# Side-chain replacements in a minibinder against lumazine synthase

The target was bacterial 6,7-dimethyl-8-ribityllumazine synthase.

Target sequence: MAKVLQGRPRGEGVRVGIACARFNEFITKELLRGCVDELERHGVLPEAITVAWVPGSWELPLVCERLAASEAIDAVIALGCVIRGATAHFDYVAGEAAKGVAAASARTGKPVIFGVLTTDTIEQAVERAGTKAGNKGRDAAVAALEMVDLLEDLPE

Starting binder: GDLIEDDPNDPNKLSISYVIFDNLEQFYEFARDLRKLQEENPEIKMDVYSGPRKDGKGMVLIVKILKELMSEEDVQKAKELIREILKKYQ

All structures and binding effects described here were computed, not measured.

1. The first mutant changed binder tyrosine 28 to phenylalanine, arginine 53 to tyrosine and aspartate 55 to asparagine. Tyr28, in the first helix, had leaned on target Lys99 and hydrogen-bonded to its backbone, while strand residue Arg53 and loop residue Asp55 grazed target Pro155 and Glu156, respectively. Predicted binding was improved, and this became the current lead. Phe28 gave up the hydrogen bond but lay against target Lys99, Ala102 and Ala103, and Tyr53 met target Leu154. Better nonpolar packing probably helped, as perhaps did removing an acid near Glu156, though the contributions could not be separated.

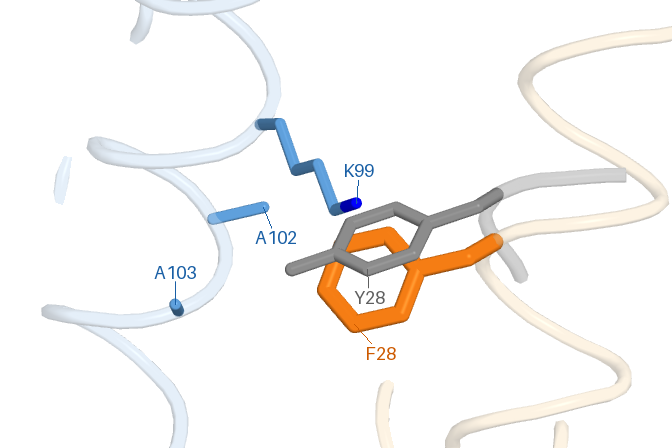
Tyrosine 28 to phenylalanine, with the old side chain gray, the new one orange, and target Lys99, Ala102 and Ala103 blue. Each close-up shows one of several predicted models, with close polar atoms joined by dashes; the description keeps to bonds found in a majority of the models.

2. Next came glycine 51 to alanine, isoleucine 62 to glutamine and glutamate 72 to lysine. In the binder's strands, Gly51 had brushed target Ser105 and Met147, and Ile62 rested on Met147; helical Glu72 had no lasting partner. The mutant scored above the current lead and took its place. Ala51 nestled against target Pro111, Met147 and Leu151, Gln62 hydrogen-bonded to target Glu146, and Lys72 stayed unengaged. A methyl filling a small hydrophobic gap and an amide partnering a carboxylate were both plausible sources of the gain.

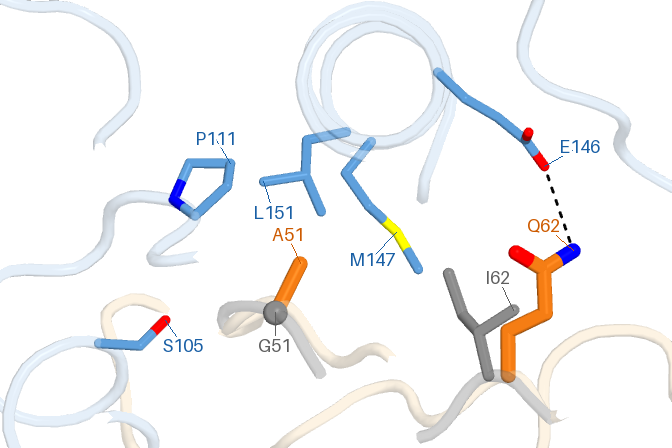
Glycine 51 to alanine and isoleucine 62 to glutamine, with target Ser105, Pro111, Glu146, Met147 and Leu151.

3. Binder lysine 13 went to arginine, phenylalanine 27 to tryptophan and leucine 69 to alanine. Lys13 had formed a salt bridge from its loop to target Asp139, helical Phe27 touched target Ala102, and loop residue Leu69 covered target Ala133. The predicted effect was strongly negative. No reliable binding mode emerged, so there were no new contacts to inspect. Arginine kept the charge but altered its geometry, tryptophan may have been too bulky, and alanine offered less packing surface.

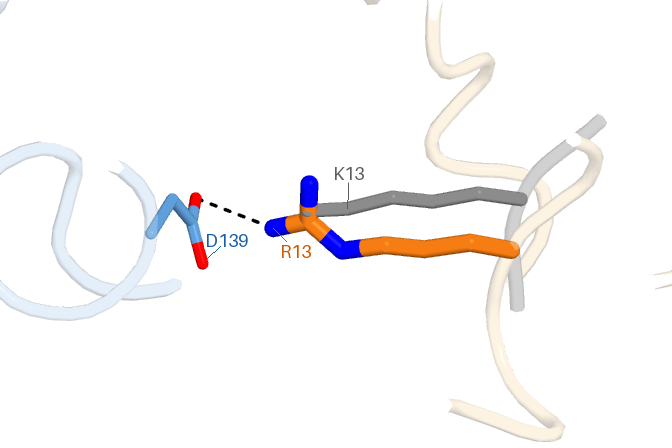
Lysine 13 to arginine beside target Asp139.

4. This mutant combined aspartate 47 to serine, proline 52 to alanine and asparagine 55 to phenylalanine. Along one binder strand, Asp47 had paired with target Arg128 and Lys136, close to the like-charged Asp139, and Pro52 fitted against target Ser105, Gly109, Lys110, Pro111 and Leu151. Asn55 only skimmed target Ala106. The combination was computed to be highly unfavorable, and the binder could not be placed with confidence. Losing the salt bridges or the rigid proline ring might each have been enough.

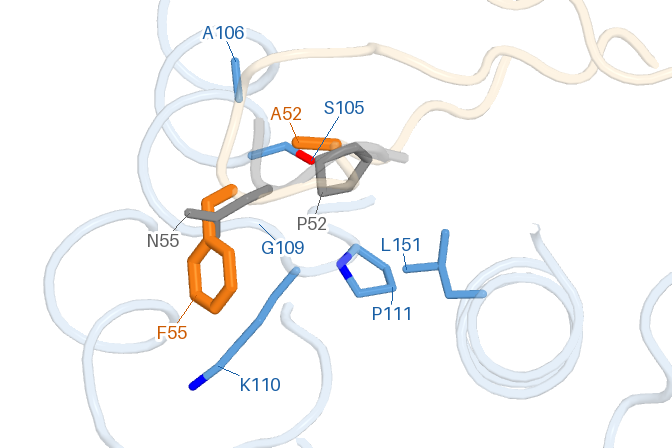
Proline 52 to alanine and asparagine 55 to phenylalanine, with target Ser105, Ala106, Gly109, Lys110, Pro111 and Leu151.

5. The replacements were proline 8 to aspartate, tyrosine 53 to lysine and methionine 59 to glutamate. Binder loop residue Pro8 had rested on target Gln6, Tyr53 now lightly touched target Leu154 and Pro155, and strand residue Met59 lay on target Ala106. Predicted binding was sharply reduced, leaving the arrangement of the complex uncertain. Each replacement brought a charge toward uncharged target residues, where shedding water would probably have gone uncompensated.

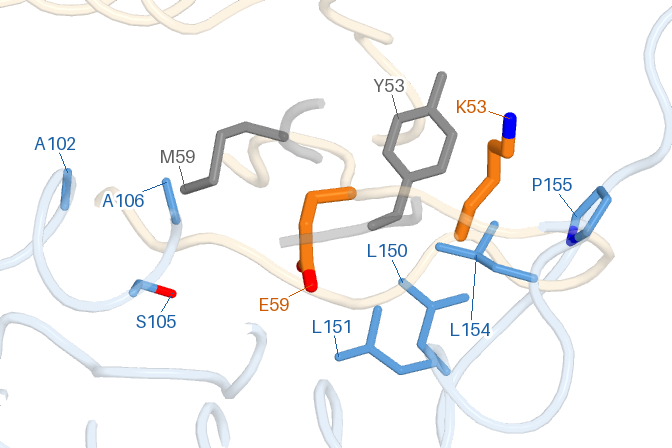
Methionine 59 to glutamate and tyrosine 53 to lysine, overlaid on the earlier pose near target Ala106, Leu154 and Pro155.

6. Here phenylalanine 28 was changed to isoleucine, arginine 35 to lysine and alanine 51 to serine. On the binder's first helix, Phe28 had covered target Lys99, Ala102 and Ala103, and Arg35 just reached target Gly95. Ala51 sat among target Pro111, Met147 and Leu151. This mutant scored far below the current lead and gave no trustworthy complex. A hydroxyl may have been unwelcome in that nonpolar niche, and isoleucine may have substituted poorly for a flat ring.

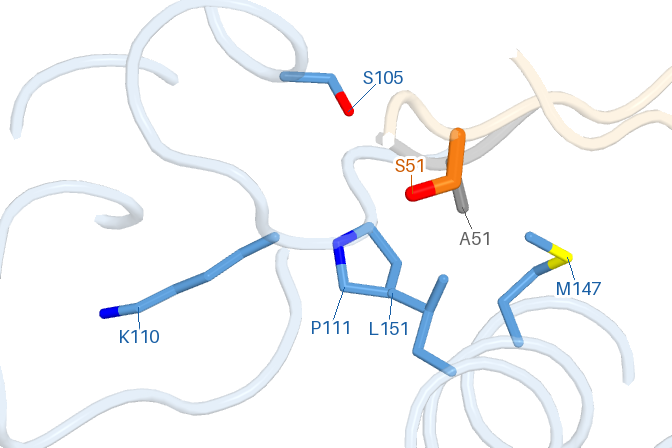
Alanine 51 to serine among target Ser105, Lys110, Pro111, Met147 and Leu151.

7. Asparagine 9 to aspartate and glutamate 29 to arginine accompanied methionine 59 to glutamate. From a binder loop, Asn9 had touched target Pro9 and hydrogen-bonded to target Glu146 and the Gly7 backbone. Helical Glu29 had no persistent contact, and Met59 met target Ala106. The set was predicted to be severely deleterious, with no well-defined docking. Aspartate would have faced Glu146 with a negative charge in place of a donor, although Glu59 was also suspect.

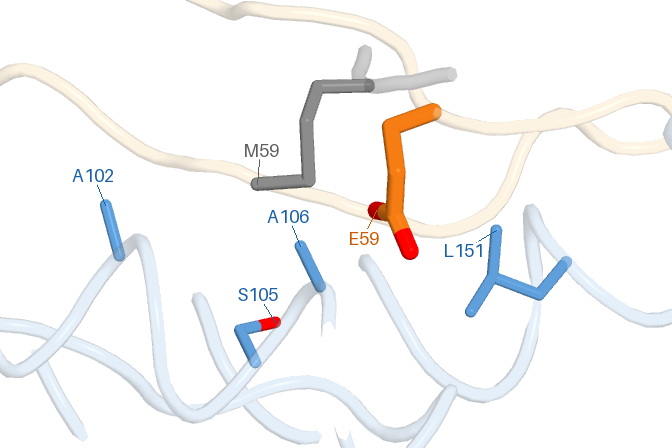
Methionine 59 to glutamate, superimposed on the earlier pose with target Ala102, Ser105, Ala106 and Leu151.

8. The binder next carried proline 8 to alanine, leucine 24 to glutamate and arginine 35 to leucine. Pro8 had contacted target Gln6, while in the first helix Leu24 pressed on target Ala106 and Arg35 grazed target Gly95. Predicted binding was greatly reduced, and no dependable interface remained. A carboxylate against the methyl of Ala106 seemed a poor match, and removing proline may have loosened the loop.

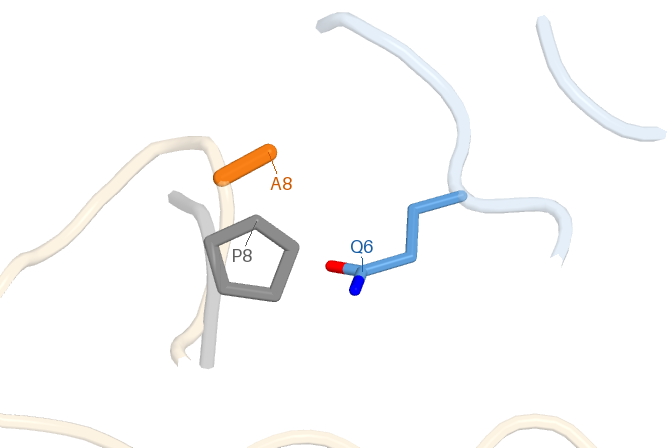
Proline 8 to alanine next to target Gln6.

9. Binder serine 17 went to glycine, glutamate 39 to lysine and lysine 45 to arginine. Loop residues Ser17 and Lys45 had made no stable contact, and helical Glu39 sat near another acid, target Asp91. The predicted effect was positive, and all three replacements passed into the current lead. Lys39 now formed a salt bridge with Asp91, and Arg45 with target Glu127. Gly17 remained unengaged, and binder Pro52 lost its contact with target Ser105. Better charge complementarity was the likely explanation, though neither bridge was tested alone.

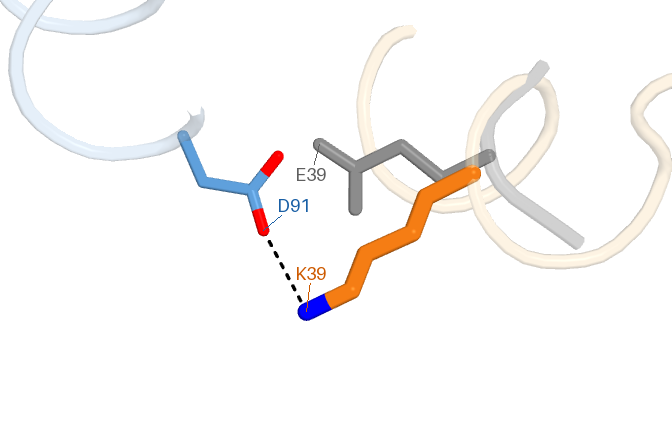
Glutamate 39 to lysine opposite target Asp91.

10. This mutant took asparagine 55 to valine, methionine 59 to valine and leucine 66 to aspartate. Binder Asn55 had skimmed target Ala106 and Gly109, Met59 rested on Ala106, and loop residue Leu66 lay along target Arg128. It scored far below the current lead, without a credible bound position. Aspartate might have been expected to pair with Arg128, but leucine's packing may have mattered more, or valine may have lacked methionine's reach.

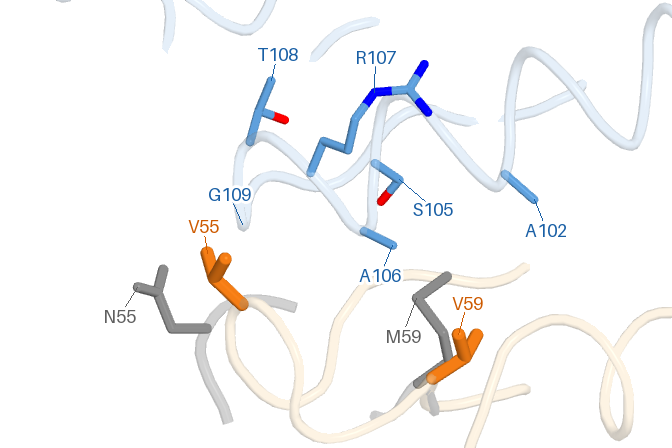
Methionine 59 to valine and asparagine 55 to valine, near target Ala102, Ser105, Ala106 and Gly109.

11. Aspartate 10 to alanine was combined with tyrosine 18 to leucine and methionine 59 to asparagine. In the binder's loops, Asp10 had sat near target Asp139, while Tyr18 lay against target Gln6 and Leu150 and hydrogen-bonded to Gln6, Glu146 and the Gly7 backbone. Met59 touched target Ala106. The result was computed to be very unfavorable, and the docking was unresolved. Any relief of repulsion was probably outweighed by the loss of tyrosine's hydrogen bonds or methionine's packing.

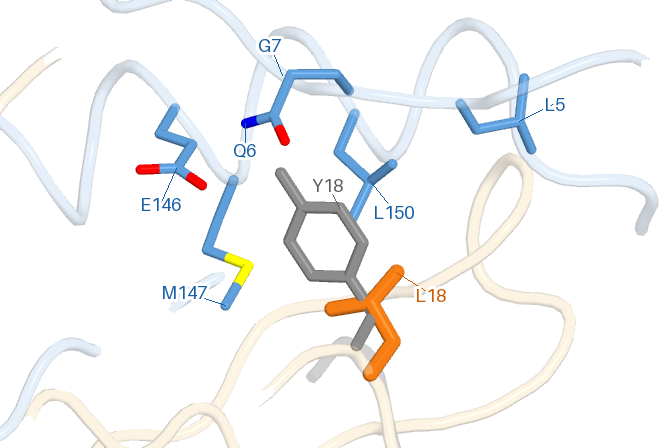
Tyrosine 18 to leucine, laid onto the earlier pose beside target Gln6, Gly7, Glu146 and Leu150.

12. The next replacements were valine 19 to isoleucine in a binder strand, alanine 31 to leucine in the first helix and glutamate 68 to proline in a loop. None of the old residues had consistently touched the target. Predicted binding was essentially unchanged, and the current lead was kept. Leu31 just reached target Ala102 and the others stayed unengaged, so the interface presumably gained and lost little.

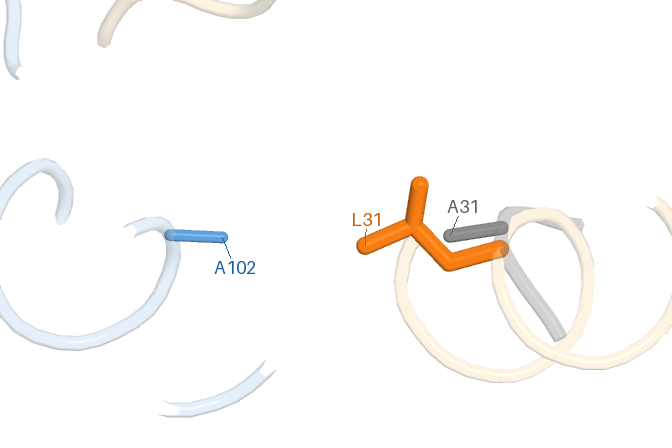
Alanine 31 to leucine near target Ala102.

13. Binder tyrosine 18 was changed to glutamate, leucine 24 to phenylalanine and proline 52 to aspartate. Tyr18 had engaged target Gln6, Gly7, Glu146 and Leu150, Leu24 met target Ala106, and Pro52 fitted against target Gly109, Lys110, Pro111 and Leu151. The predicted effect was large and negative, with no convincing complex. Glu18 may have repelled Glu146, Asp52 would have put charge into a closely packed site, and Phe24 may have been too big.

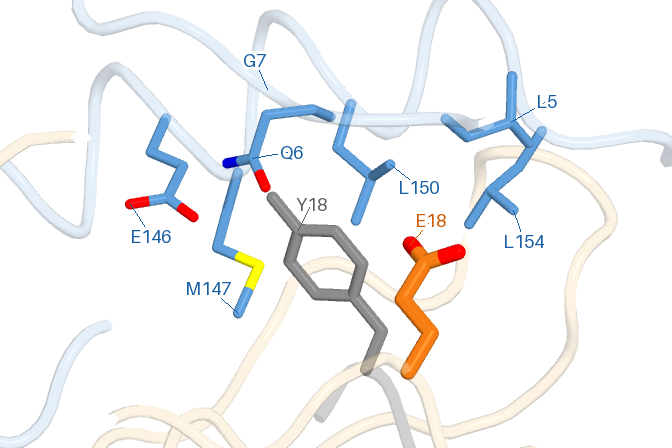
Tyrosine 18 to glutamate, overlaid on the earlier pose with target Gln6, Gly7, Glu146, Leu150 and Leu154.

14. Leucine 24 to glutamate was joined by lysine 39 to glutamate and leucine 66 to arginine. Binder Leu24 had leaned on target Ala106, Lys39 paired with target Asp91, and Leu66 flanked target Arg128. Together these were predicted to be strongly deleterious, and the binder had no assured placement. Each suggested a mismatch: charge against a methyl, acid against acid, and arginine against arginine. Earlier leads had docked with Glu39, so that reversal alone was unlikely to explain the loss.

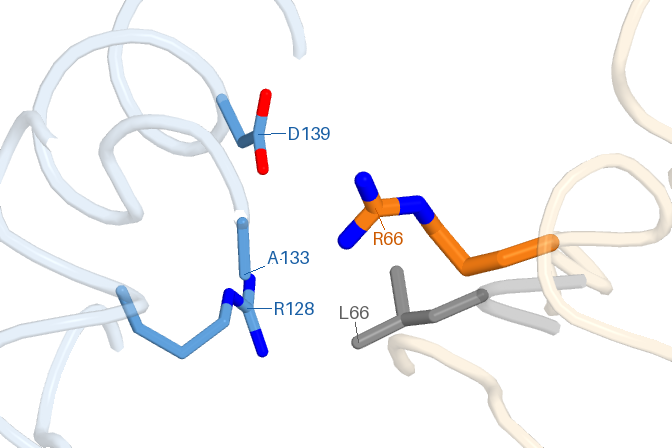
Leucine 66 to arginine with target Arg128, Ala133 and Asp139.

15. This mutant changed arginine 45 to histidine, alanine 51 to isoleucine and methionine 59 to glutamine. Binder Arg45 had bridged to target Glu127, Ala51 occupied the niche at target Pro111, Met147 and Leu151, and Met59 contacted target Ala106. Predicted binding was much reduced, and no new contacts could be assigned. Isoleucine probably overfilled the niche, while the shorter, mostly neutral histidine and the polar glutamine may have weakened the other sites.

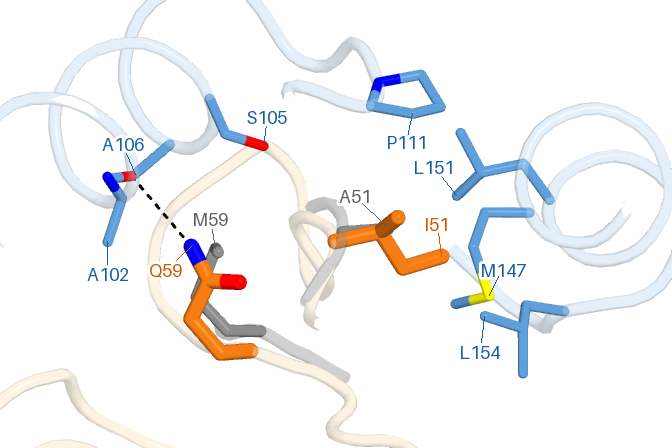
Alanine 51 to isoleucine and methionine 59 to glutamine, with target Ala106, Pro111, Met147 and Leu151.

16. Binder asparagine 9 went to glycine, leucine 24 to proline and lysine 54 to glutamate. Asn9 had engaged target Gly7, Pro9 and Glu146, Leu24 touched target Ala106, and loop residue Lys54 brushed target Glu156. The mutant was computed to be markedly unfavorable, its binding mode uncertain. Glycine removed the hydrogen-bonding amide, proline may have disturbed the helix, and glutamate could have been repelled by the target's acidic C-terminus.

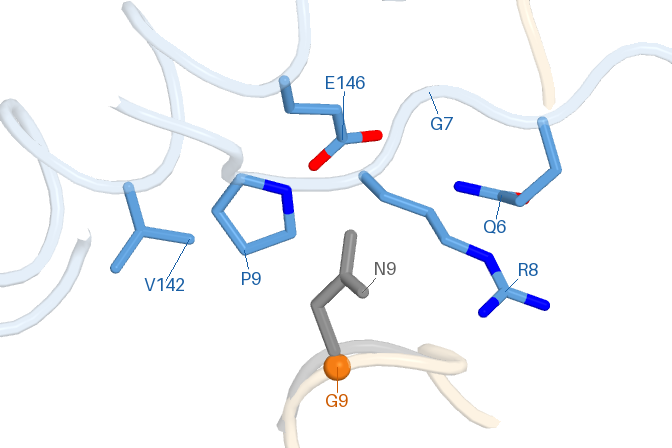
Asparagine 9 to glycine, superimposed on the earlier pose near target Gly7, Pro9 and Glu146.

17. Phenylalanine 28 to isoleucine came with aspartate 47 to glutamate and methionine 59 to serine. Binder Phe28 had covered target Ala102 and Ala103, Asp47 bridged target Arg128 and Lys136, and Met59 rested on target Ala106. The mutant scored far below the current lead and could not be docked reliably. Isoleucine and serine probably left the target helix less well covered, and glutamate's extra length may have misplaced a conserved charge.

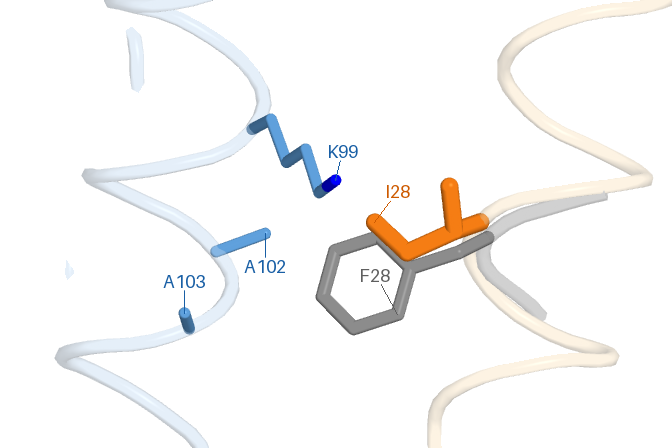
Phenylalanine 28 to isoleucine, laid onto the earlier pose with target Lys99, Ala102 and Ala103.

The best design was mutant 9, which also carried the replacements of mutants 1 and 2. It scored far above the starting binder, and its interface was predicted with confidence.

Final binder: GDLIEDDPNDPNKLSIGYVIFDNLEQFFEFARDLRKLQKENPEIRMDVYSAPYKNGKGMVLQVKILKELMSKEDVQKAKELIREILKKYQ

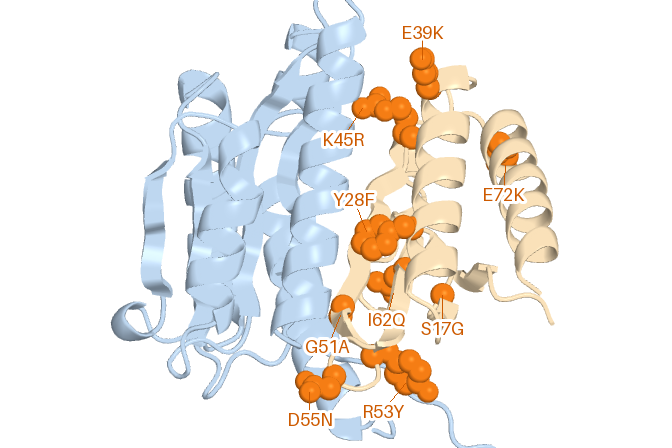
The final complex, with the target pale blue, the binder pale orange and side chains that differ from the start as orange spheres.

Against this target, the predictions favored a nonpolar contact surface flanked by matched polar groups. Binder Leu24, Phe27, Phe28 and Met59 covered the helical face formed by target Ala102, Ala103 and Ala106. Along a binder strand, Tyr49 met target Ile113 and Ala143, a small Ala51 and rigid Pro52 fitted around target Pro111 and Leu151, and Tyr53 reached target Leu154. Target Glu146 was served by hydrogen-bond donors at binder Asn9, Tyr18 and Gln62 and by the charge of Lys64. The favored design also set basic residues at 13, 39 and 45 opposite target Asp139, Asp91 and Glu127, respectively, and aspartate at 47 against target Arg128 and Lys136.

The predictions disfavored mutants that brought charge to the alanine-rich face, shortened Met59 or made it polar, put a bulky or polar group at binder position 51, or gave up binder Asn9, Tyr18, Asp47, Pro52 or Leu66. Because the replacements always came in groups, each of these preferences remained an inference.